# Side-chain swaps in a minibinder for a DUF4279 protein

The target is a DUF4279 domain-containing protein from Actinomycetes.

Target sequence: MRTAATFRLHGPPAEVTRRLGVRPSTATDSLWCLTSPPSDSELAVHLTRLLDVLEPHRAALWELAEAGHPADWFCLVASHATEHAVELDRRLLGRLLTLPGELLLDVCGDERD

Starting minibinder: QDEFEEILRKYGKYFPLEHMQELIESIRDARERLRSGSPGSGEARRRAERRLARRMRRLRRLARATERRYLSA

The two are predicted to dock like this:
Amino acid sequence: MRTAATFRLHGPPAEVTRRLGVRPSTATDSLWCLTSPPSDSELAVHLTRLLDVLEPHRAALWELAEAGHPADWFCLVASHATEHAVELDRRLLGRLLTLPGELLLDVCGDERD
Amino acid sequence: QDEFEEILRKYGKYFPLEHMQELIESIRDARERLRSGSPGSGEARRRAERRLARRMRRLRRLARATERRYLSA
Repeated sequence: MRTAATFRLHGPPAEVTRRLGVRPSTATDSLWCLTSPPSDSELAVHLTRLLDVLEPHRAALWELAEAGHPADWFCLVASHATEHAVELDRRLLGRLLTLPGELLLDVCGDERD
Repeated sequence: QDEFEEILRKYGKYFPLEHMQELIESIRDARERLRSGSPGSGEARRRAERRLARRMRRLRRLARATERRYLSA
């Protein structure tokens, strides 16, 4: 199983960095991204890692969201197995709810080769 | 009109992520190989075409989901 997570915040990345106080891992002209890179970990590990970085900046994140900078949590869940489970417990979900952004799951099934 | 190039033009800016760049490159590579006649024919070519089609559907779905996120905000 290969998983990753990226918090994506729409806006000029220099402005977002300045207002948030966190440097992006990658960016485009209009997108600020913080990524937990692909690994064989559970999805929850990636999300926890991102939350540990972003939670101290909760107020700034909401100010950006309320100013019209949409965000999401772009998650990869890829497996060669036909079936697999993704577990996100109540504590993790509660932490996510305190920050802006919808959860978007890219779930990839069996890709044989 | 080339759907792959259109998707990249319109939505590529949302996918700077390494695993998304890997998907995009895999599609680009498969397109170039098929255009050059490799595999040339038969089952191998049809399998490569089906794999390309699946990867394109995934990319298309992700672009649409990302666009909905922006349009709903």

Every structure and binding effect described here comes from computer prediction, not measurement.

## Helix 2 and positions away from the contact surface

The starting design is the first template, the design against which a trial is compared. What does E22->R do to it, given that the binder's E22 forms a salt bridge with target R2?

The variant is predicted to bind much more weakly, with no reliable placement on the target. Reversing the charge probably turns attraction to R2 into repulsion.

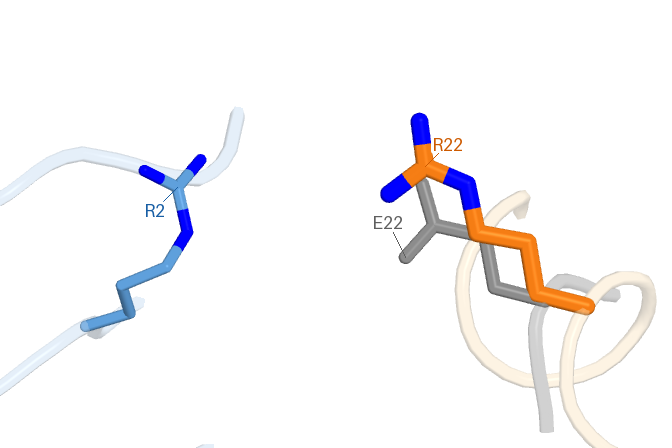
E22->R beside target R2, with the old side chain gray, the new one orange and the target blue. Here and below, any dashes link polar atoms that lie close in one sampled model; a bond that most other predictions lack is treated as absent in the text.

Binder E67, in helix 3, has no lasting target contact. Does shortening it with E67->D matter?

Predicted binding is tighter, and this design becomes the template. D67 makes no steady contact either, but the binder's loop residue P16 moves from target T26, T28 and L31 to T6, R8 and F74. Any effect seems indirect.

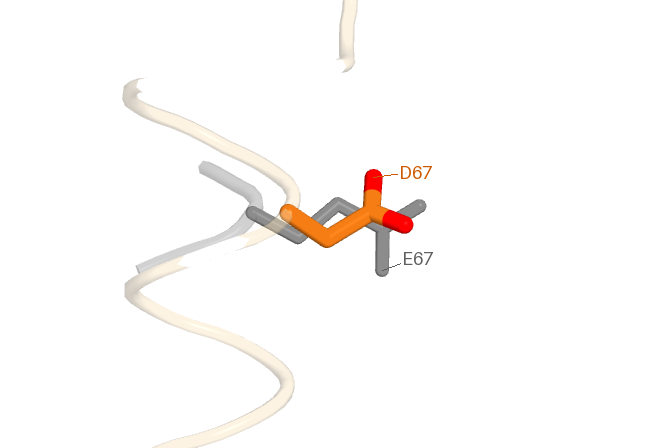
E67->D, with no target residue close enough to draw.

What about S26->A, at a helix 2 position that also lacks steady contact?

This design is predicted to bind more weakly. A26 stays clear of the target, while binder Y14 loses its backbone hydrogen bond to target R8 and P16 slides toward target T28. The contacts do not reveal why.

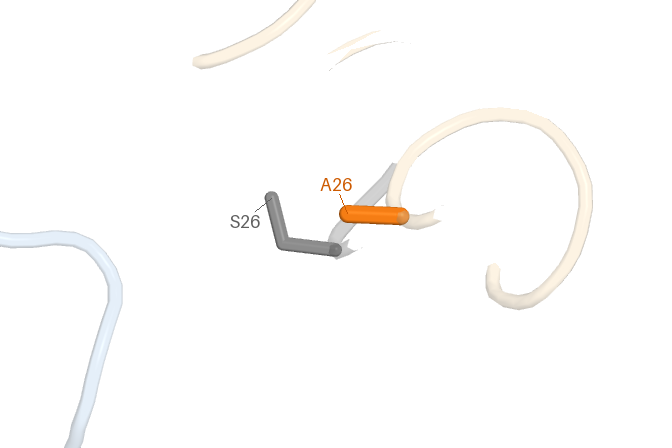
S26->A, with no target residue within drawing range.

How does E22->Y fare, putting an aromatic ring in place of the salt bridge to target R2?

Much weaker binding is predicted, and no convincing complex forms. Tyrosine is not positive, so losing the negative charge may be damaging even without repulsion.

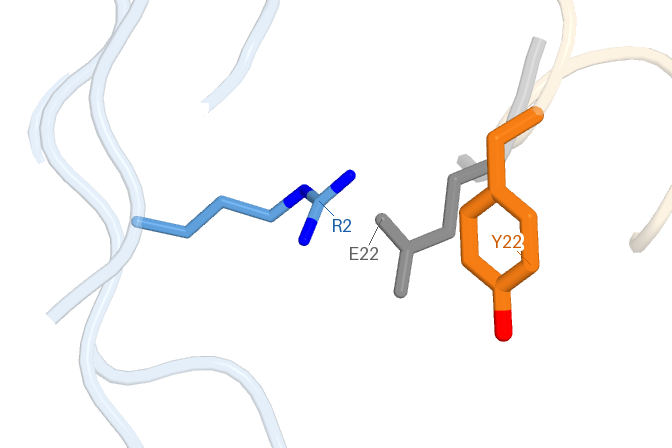
E22->Y next to target R2.

## Helix 3 and its neighbors across the target's strands

Binder Y14 makes a backbone hydrogen bond to target R8 and rests on L31, E18 touches target T35, and R58 pairs with target D106 while lying against C108. What follows from Y14->Q, E18->N and R58->Y together?

The variant is predicted to bind far more weakly and has no dependable pose. Losing the R58 salt bridge is a plausible cause, but the swaps cannot be separated here.

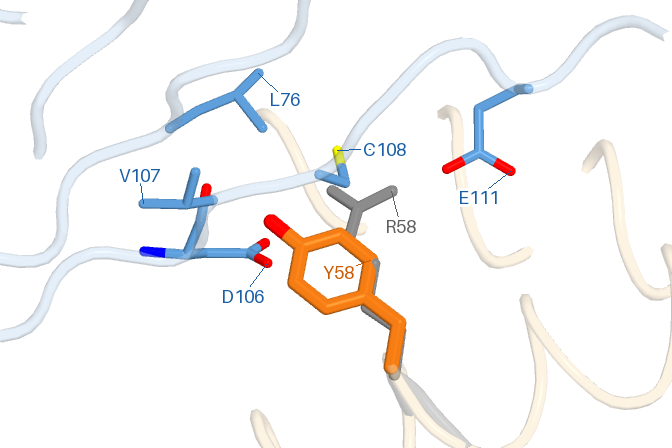
R58->Y, laid onto the template's pose, near target L76, D106, C108 and E111.

Binder R61 has no steady target partner. What happens with R61->F?

Predicted binding becomes much weaker, without a credible pose. No lost contact explains this, though the arginine may help by adding positive charge near target D106.

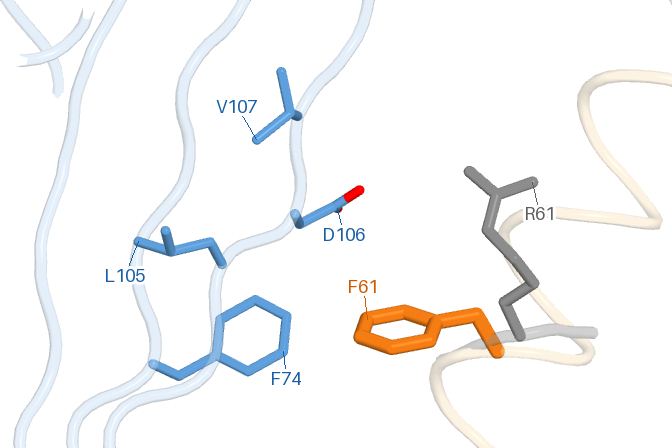
R61->F near target F74, L105, D106 and V107.

Binder E18 touches target T35, and R55 forms a salt bridge and a hydrogen bond with target E111. Binder Y70 sits among target R8, H10, L31, P70 and D72, hydrogen bonding to R8 and D72. What do E18->P, R55->L and Y70->F do together?

They are predicted to make the design bind more weakly. P18 and L55 have no steady contacts, and F70 keeps most of the packing without the hydrogen bonds. Proline could disturb the start of helix 2, but no swap is isolated.

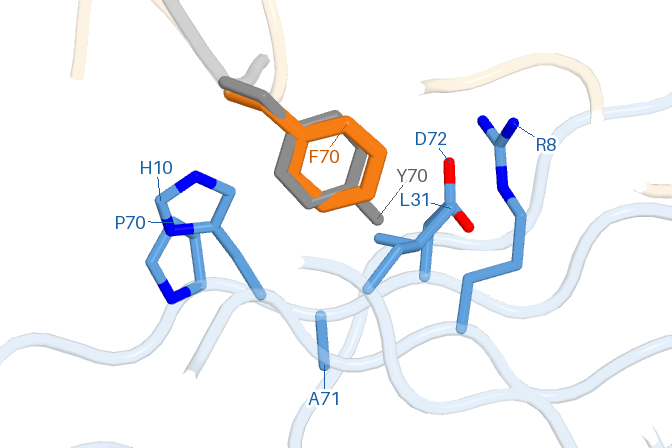
Y70->F among target R8, H10, L31, P70, A71 and D72.

Binder M20 lies against target F74, E22 pairs with target R2, and R55 with target E111. What comes of M20->F, E22->Q and R55->N?

The prediction is much weaker binding, with no settled position on the target. Glutamine keeps glutamate's shape without its charge, which fits the earlier losses at position 22, although the other swaps may contribute.

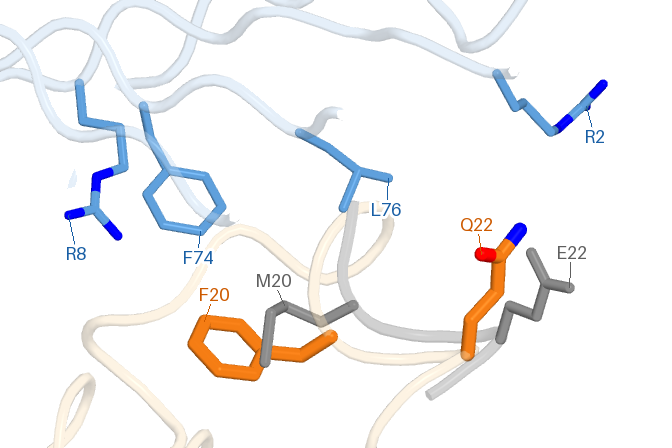
M20->F and E22->Q with target R2, R8, F74 and L76.

What does R58->N do alone, where the binder's arginine meets target D106 and C108?

It is predicted to bind far more weakly, and the complex is no longer well defined. Short, neutral asparagine probably replaces neither the salt bridge nor the packing of arginine's long chain.

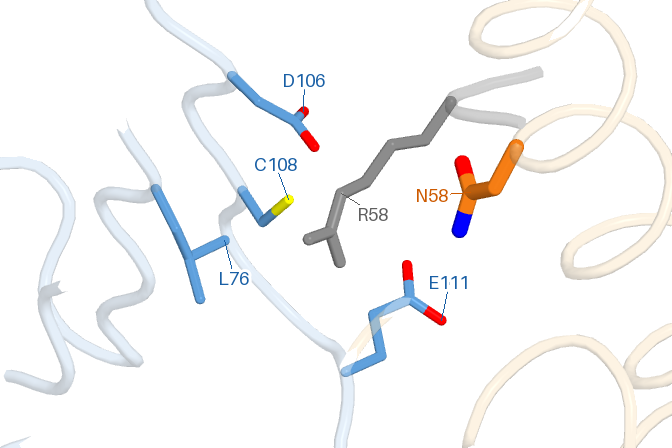
R58->N near target L76, D106, C108 and E111.

And Y70->F alone, removing the hydroxyl from the binder ring that packs around target H10 and hydrogen bonds to R8 and D72?

The design is predicted to bind more tightly and becomes the template. F70 lies against target R8, H10, L31, P70 and A71, and binder Y14 gains a hydrogen bond to H10. Ring packing appears to matter more here than the hydroxyl. The earlier loss with this swap therefore likely came from E18->P, R55->L or the combination.

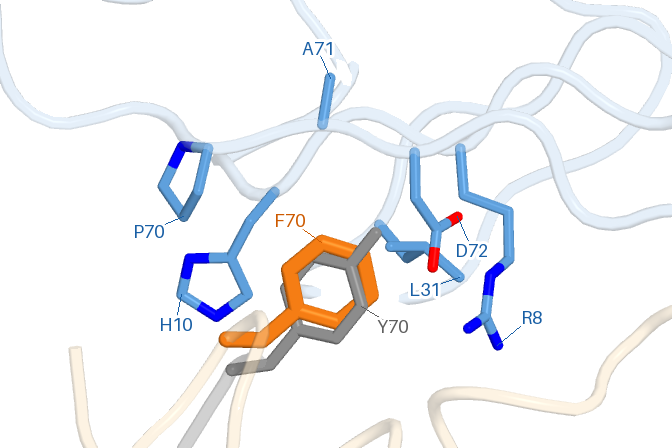
Y70->F with target R8, H10, L31, P70, A71 and D72.

Binder F15 grazes target R8, A65 sits against target L104, and F70 occupies the patch around target H10. How do F15->I, A65->I and F70->Y fare?

Much weaker binding is predicted, with no trustworthy pose. Earlier templates docked with tyrosine at 70, so the isoleucines are the likelier trouble. One at 65 could crowd L104.

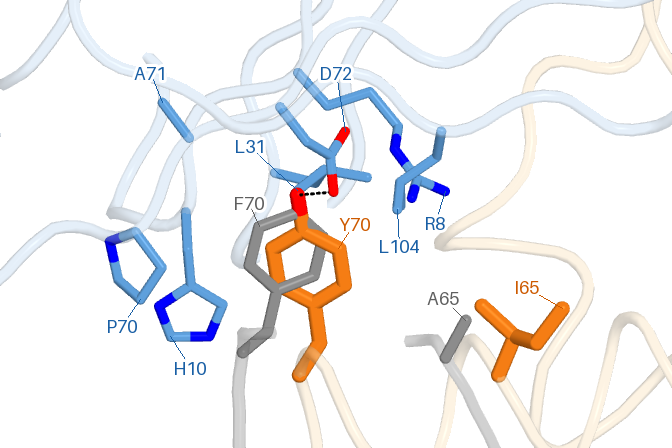
F70->Y and A65->I with target R8, H10, L31, P70, D72 and L104.

Binder H19 rests on target F74 and L76, R54 has no steady partner, and R58 pairs with target D106. What is the effect of H19->R, R54->N and R58->A?

This variant is predicted to bind much more weakly and cannot be placed reliably. Removing R58 could be enough, judging by R58->N, so little can be concluded about the other swaps.

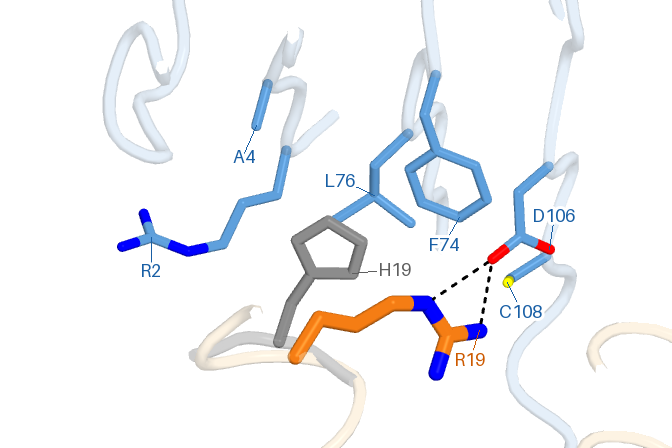
H19->R near target R2, F74, L76, D106 and C108.

## The loop after helix 1 and the length of helix 3

Binder F15 skims target R8, P16 lies on target T26, T28 and L31, and F70 sits by target H10. What do F15->M, P16->D and F70->H bring?

Predicted binding is far weaker, and no clear pose emerges. Making two nonpolar contact residues polar may spoil their packing, though neither is tested alone.

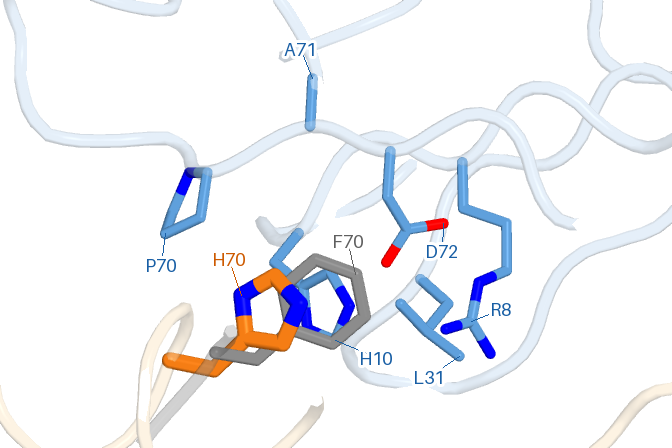
F70->H among target R8, H10, L31, P70, A71 and D72.

In this template, binder R55 forms a salt bridge with target D113, while E43 and S72 have no steady contacts. What results from E43->A, R55->L and S72->A?

Tighter binding is predicted, and all three swaps pass into the template. None of the new side chains holds a target contact, but binder P16 returns to target T6, R8 and F74. The R55 salt bridge seems dispensable. Alanine and leucine may help by favoring helical structure, but no single swap can be credited.

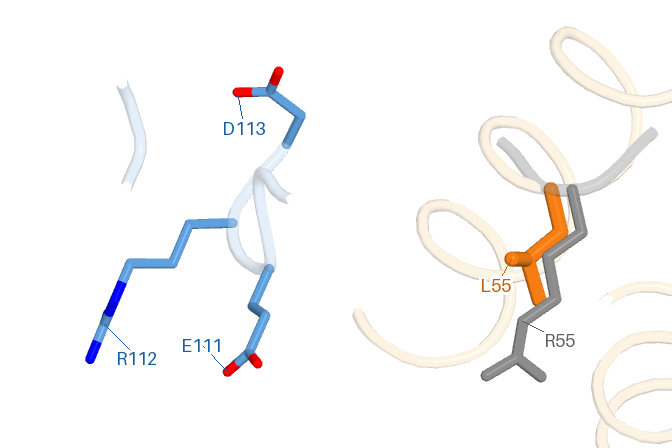
R55->L near target E111, R112 and D113.

Binder F70 packs against target R8, H10, L31 and P70. How does F70->T compare?

It is predicted to bind much more weakly, with no secure pose. Threonine is probably too small and polar to cover the surface that either aromatic ring did.

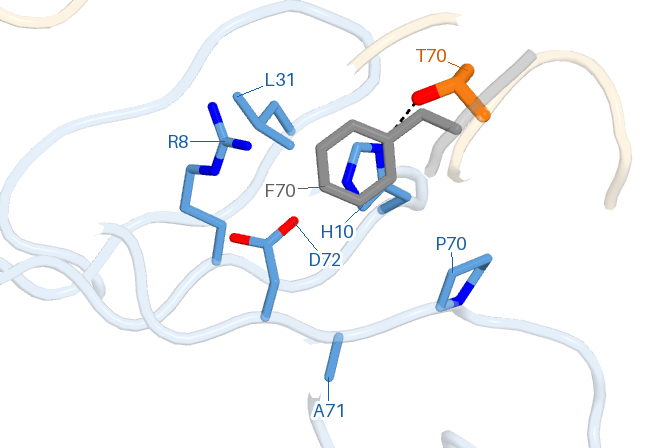
F70->T with target R8, H10, L31, P70, A71 and D72.

What happens when R57->E reverses the charge of a binder residue with no steady target contact?

Far weaker binding is predicted. E57 has no steady contact either, yet binder K13 loses its packing on target T28 and Y14 its backbone bond to target R8. Added negative charge may suit this largely acidic part of the target poorly, but the contacts do not establish that.

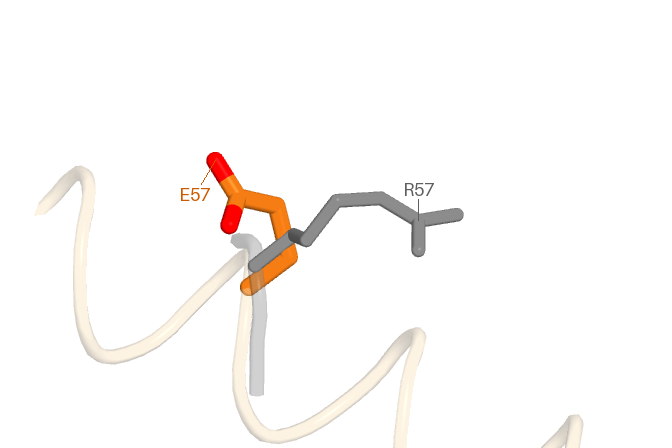
R57->E, with no target residue near enough to show.

Binder A65 now only brushes target L104. What does the larger side chain of A65->L do?

The design is predicted to bind much more weakly. L65 gains no steady contact, the binder shifts, and Y14 loses its backbone bond to target R8. Together with the isoleucine variant, this suggests little room for bulk at 65.

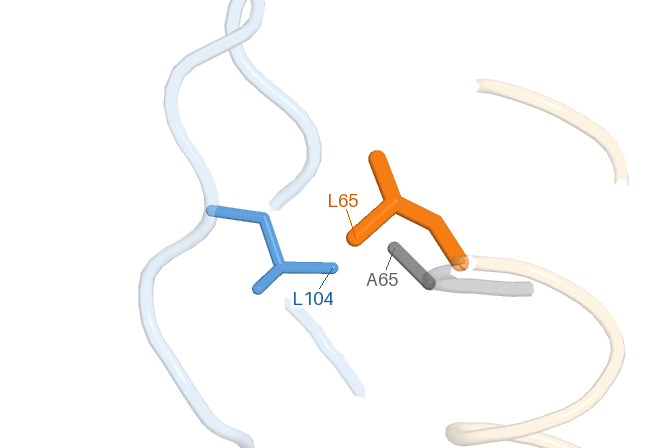
A65->L beside target L104.

Binder P16 rests on target T6, R8 and F74, and E18 on target T35. Binder R69 packs against target D72 and E102, forming a salt bridge with D72. What about P16->I, E18->D and R69->M?

Predicted binding is weaker. I16 settles on target T26, A27, T28, L31 and C33, D18 leaves T35, and M69 keeps the packing without the salt bridge. Binder K13 and Y14 lose their backbone bonds, perhaps because proline helped shape the loop, though any of the swaps could be responsible.

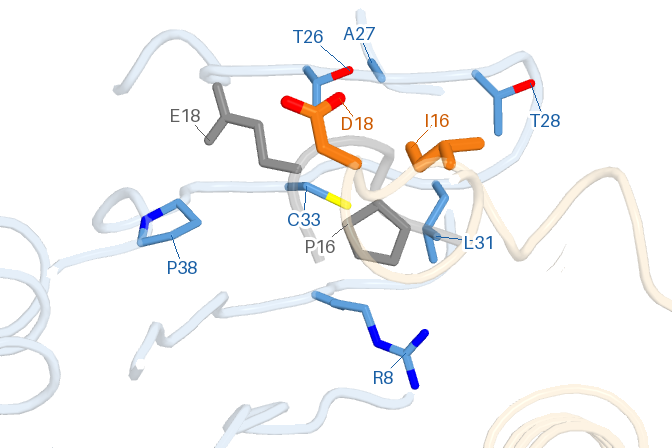
P16->I and E18->D near target R8, T26, T28, L31, C33 and P38.

Binder T66 hydrogen bonds to target R8. What does another polar residue do there, with T66->N?

The variant is predicted to bind far more weakly. N66 only grazes R8, and binder Y14 also loses its bond to that residue. Polarity alone seems insufficient, since the hydrogen bond probably depends on threonine's geometry.

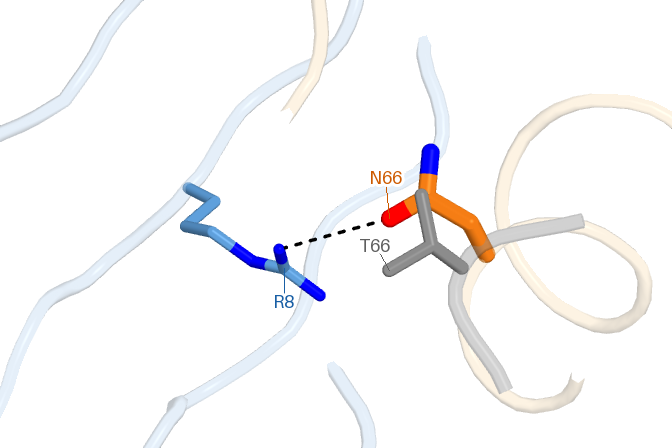
T66->N beside target R8.

## The whole interface

The best design carries E43->A, R55->L, E67->D, Y70->F and S72->A. It is predicted to bind much more tightly than the start, with a confidently modelled interface.

Its sequence: QDEFEEILRKYGKYFPLEHMQELIESIRDARERLRSGSPGSGAARRRAERRLARLMRRLRRLARATDRRFLAA

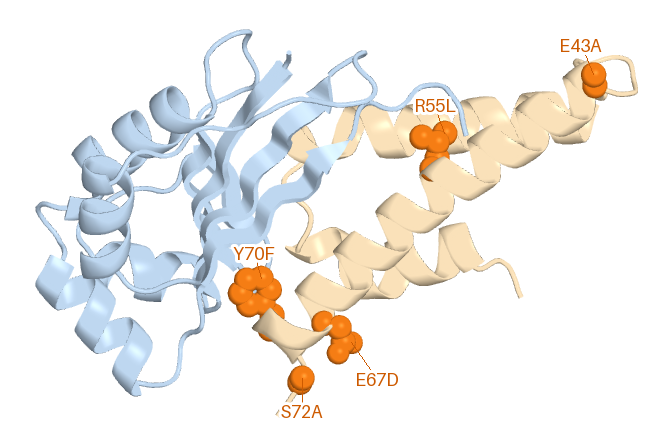
The final complex, with the target pale blue, the binder pale orange and the side chains that differ from the start as orange spheres.

The predictions favor a binder with complementary charges on the target's strands: glutamate at binder position 22 for target R2, and arginine at 58 for target D106. They also favor an aromatic ring at 70, preferably phenylalanine, against target R8, H10, L31 and P70, along with threonine at 66 for target R8 and a small residue at 65 beside target L104.

Other contacts are less directly tested. Binder P16, H19, M20 and L62 cover target F74, with H19 also hydrogen bonding to D106. Binder R69 pairs with target D72, and K13 and Y14 make backbone hydrogen bonds to target T28 and R8.

The predictions argue against removing the charges at 22 and 58, adding bulk at 65, or putting a small polar residue at 70. Positions without steady contacts also need care, since R57->E, R61->F and S26->A all weaken predicted binding.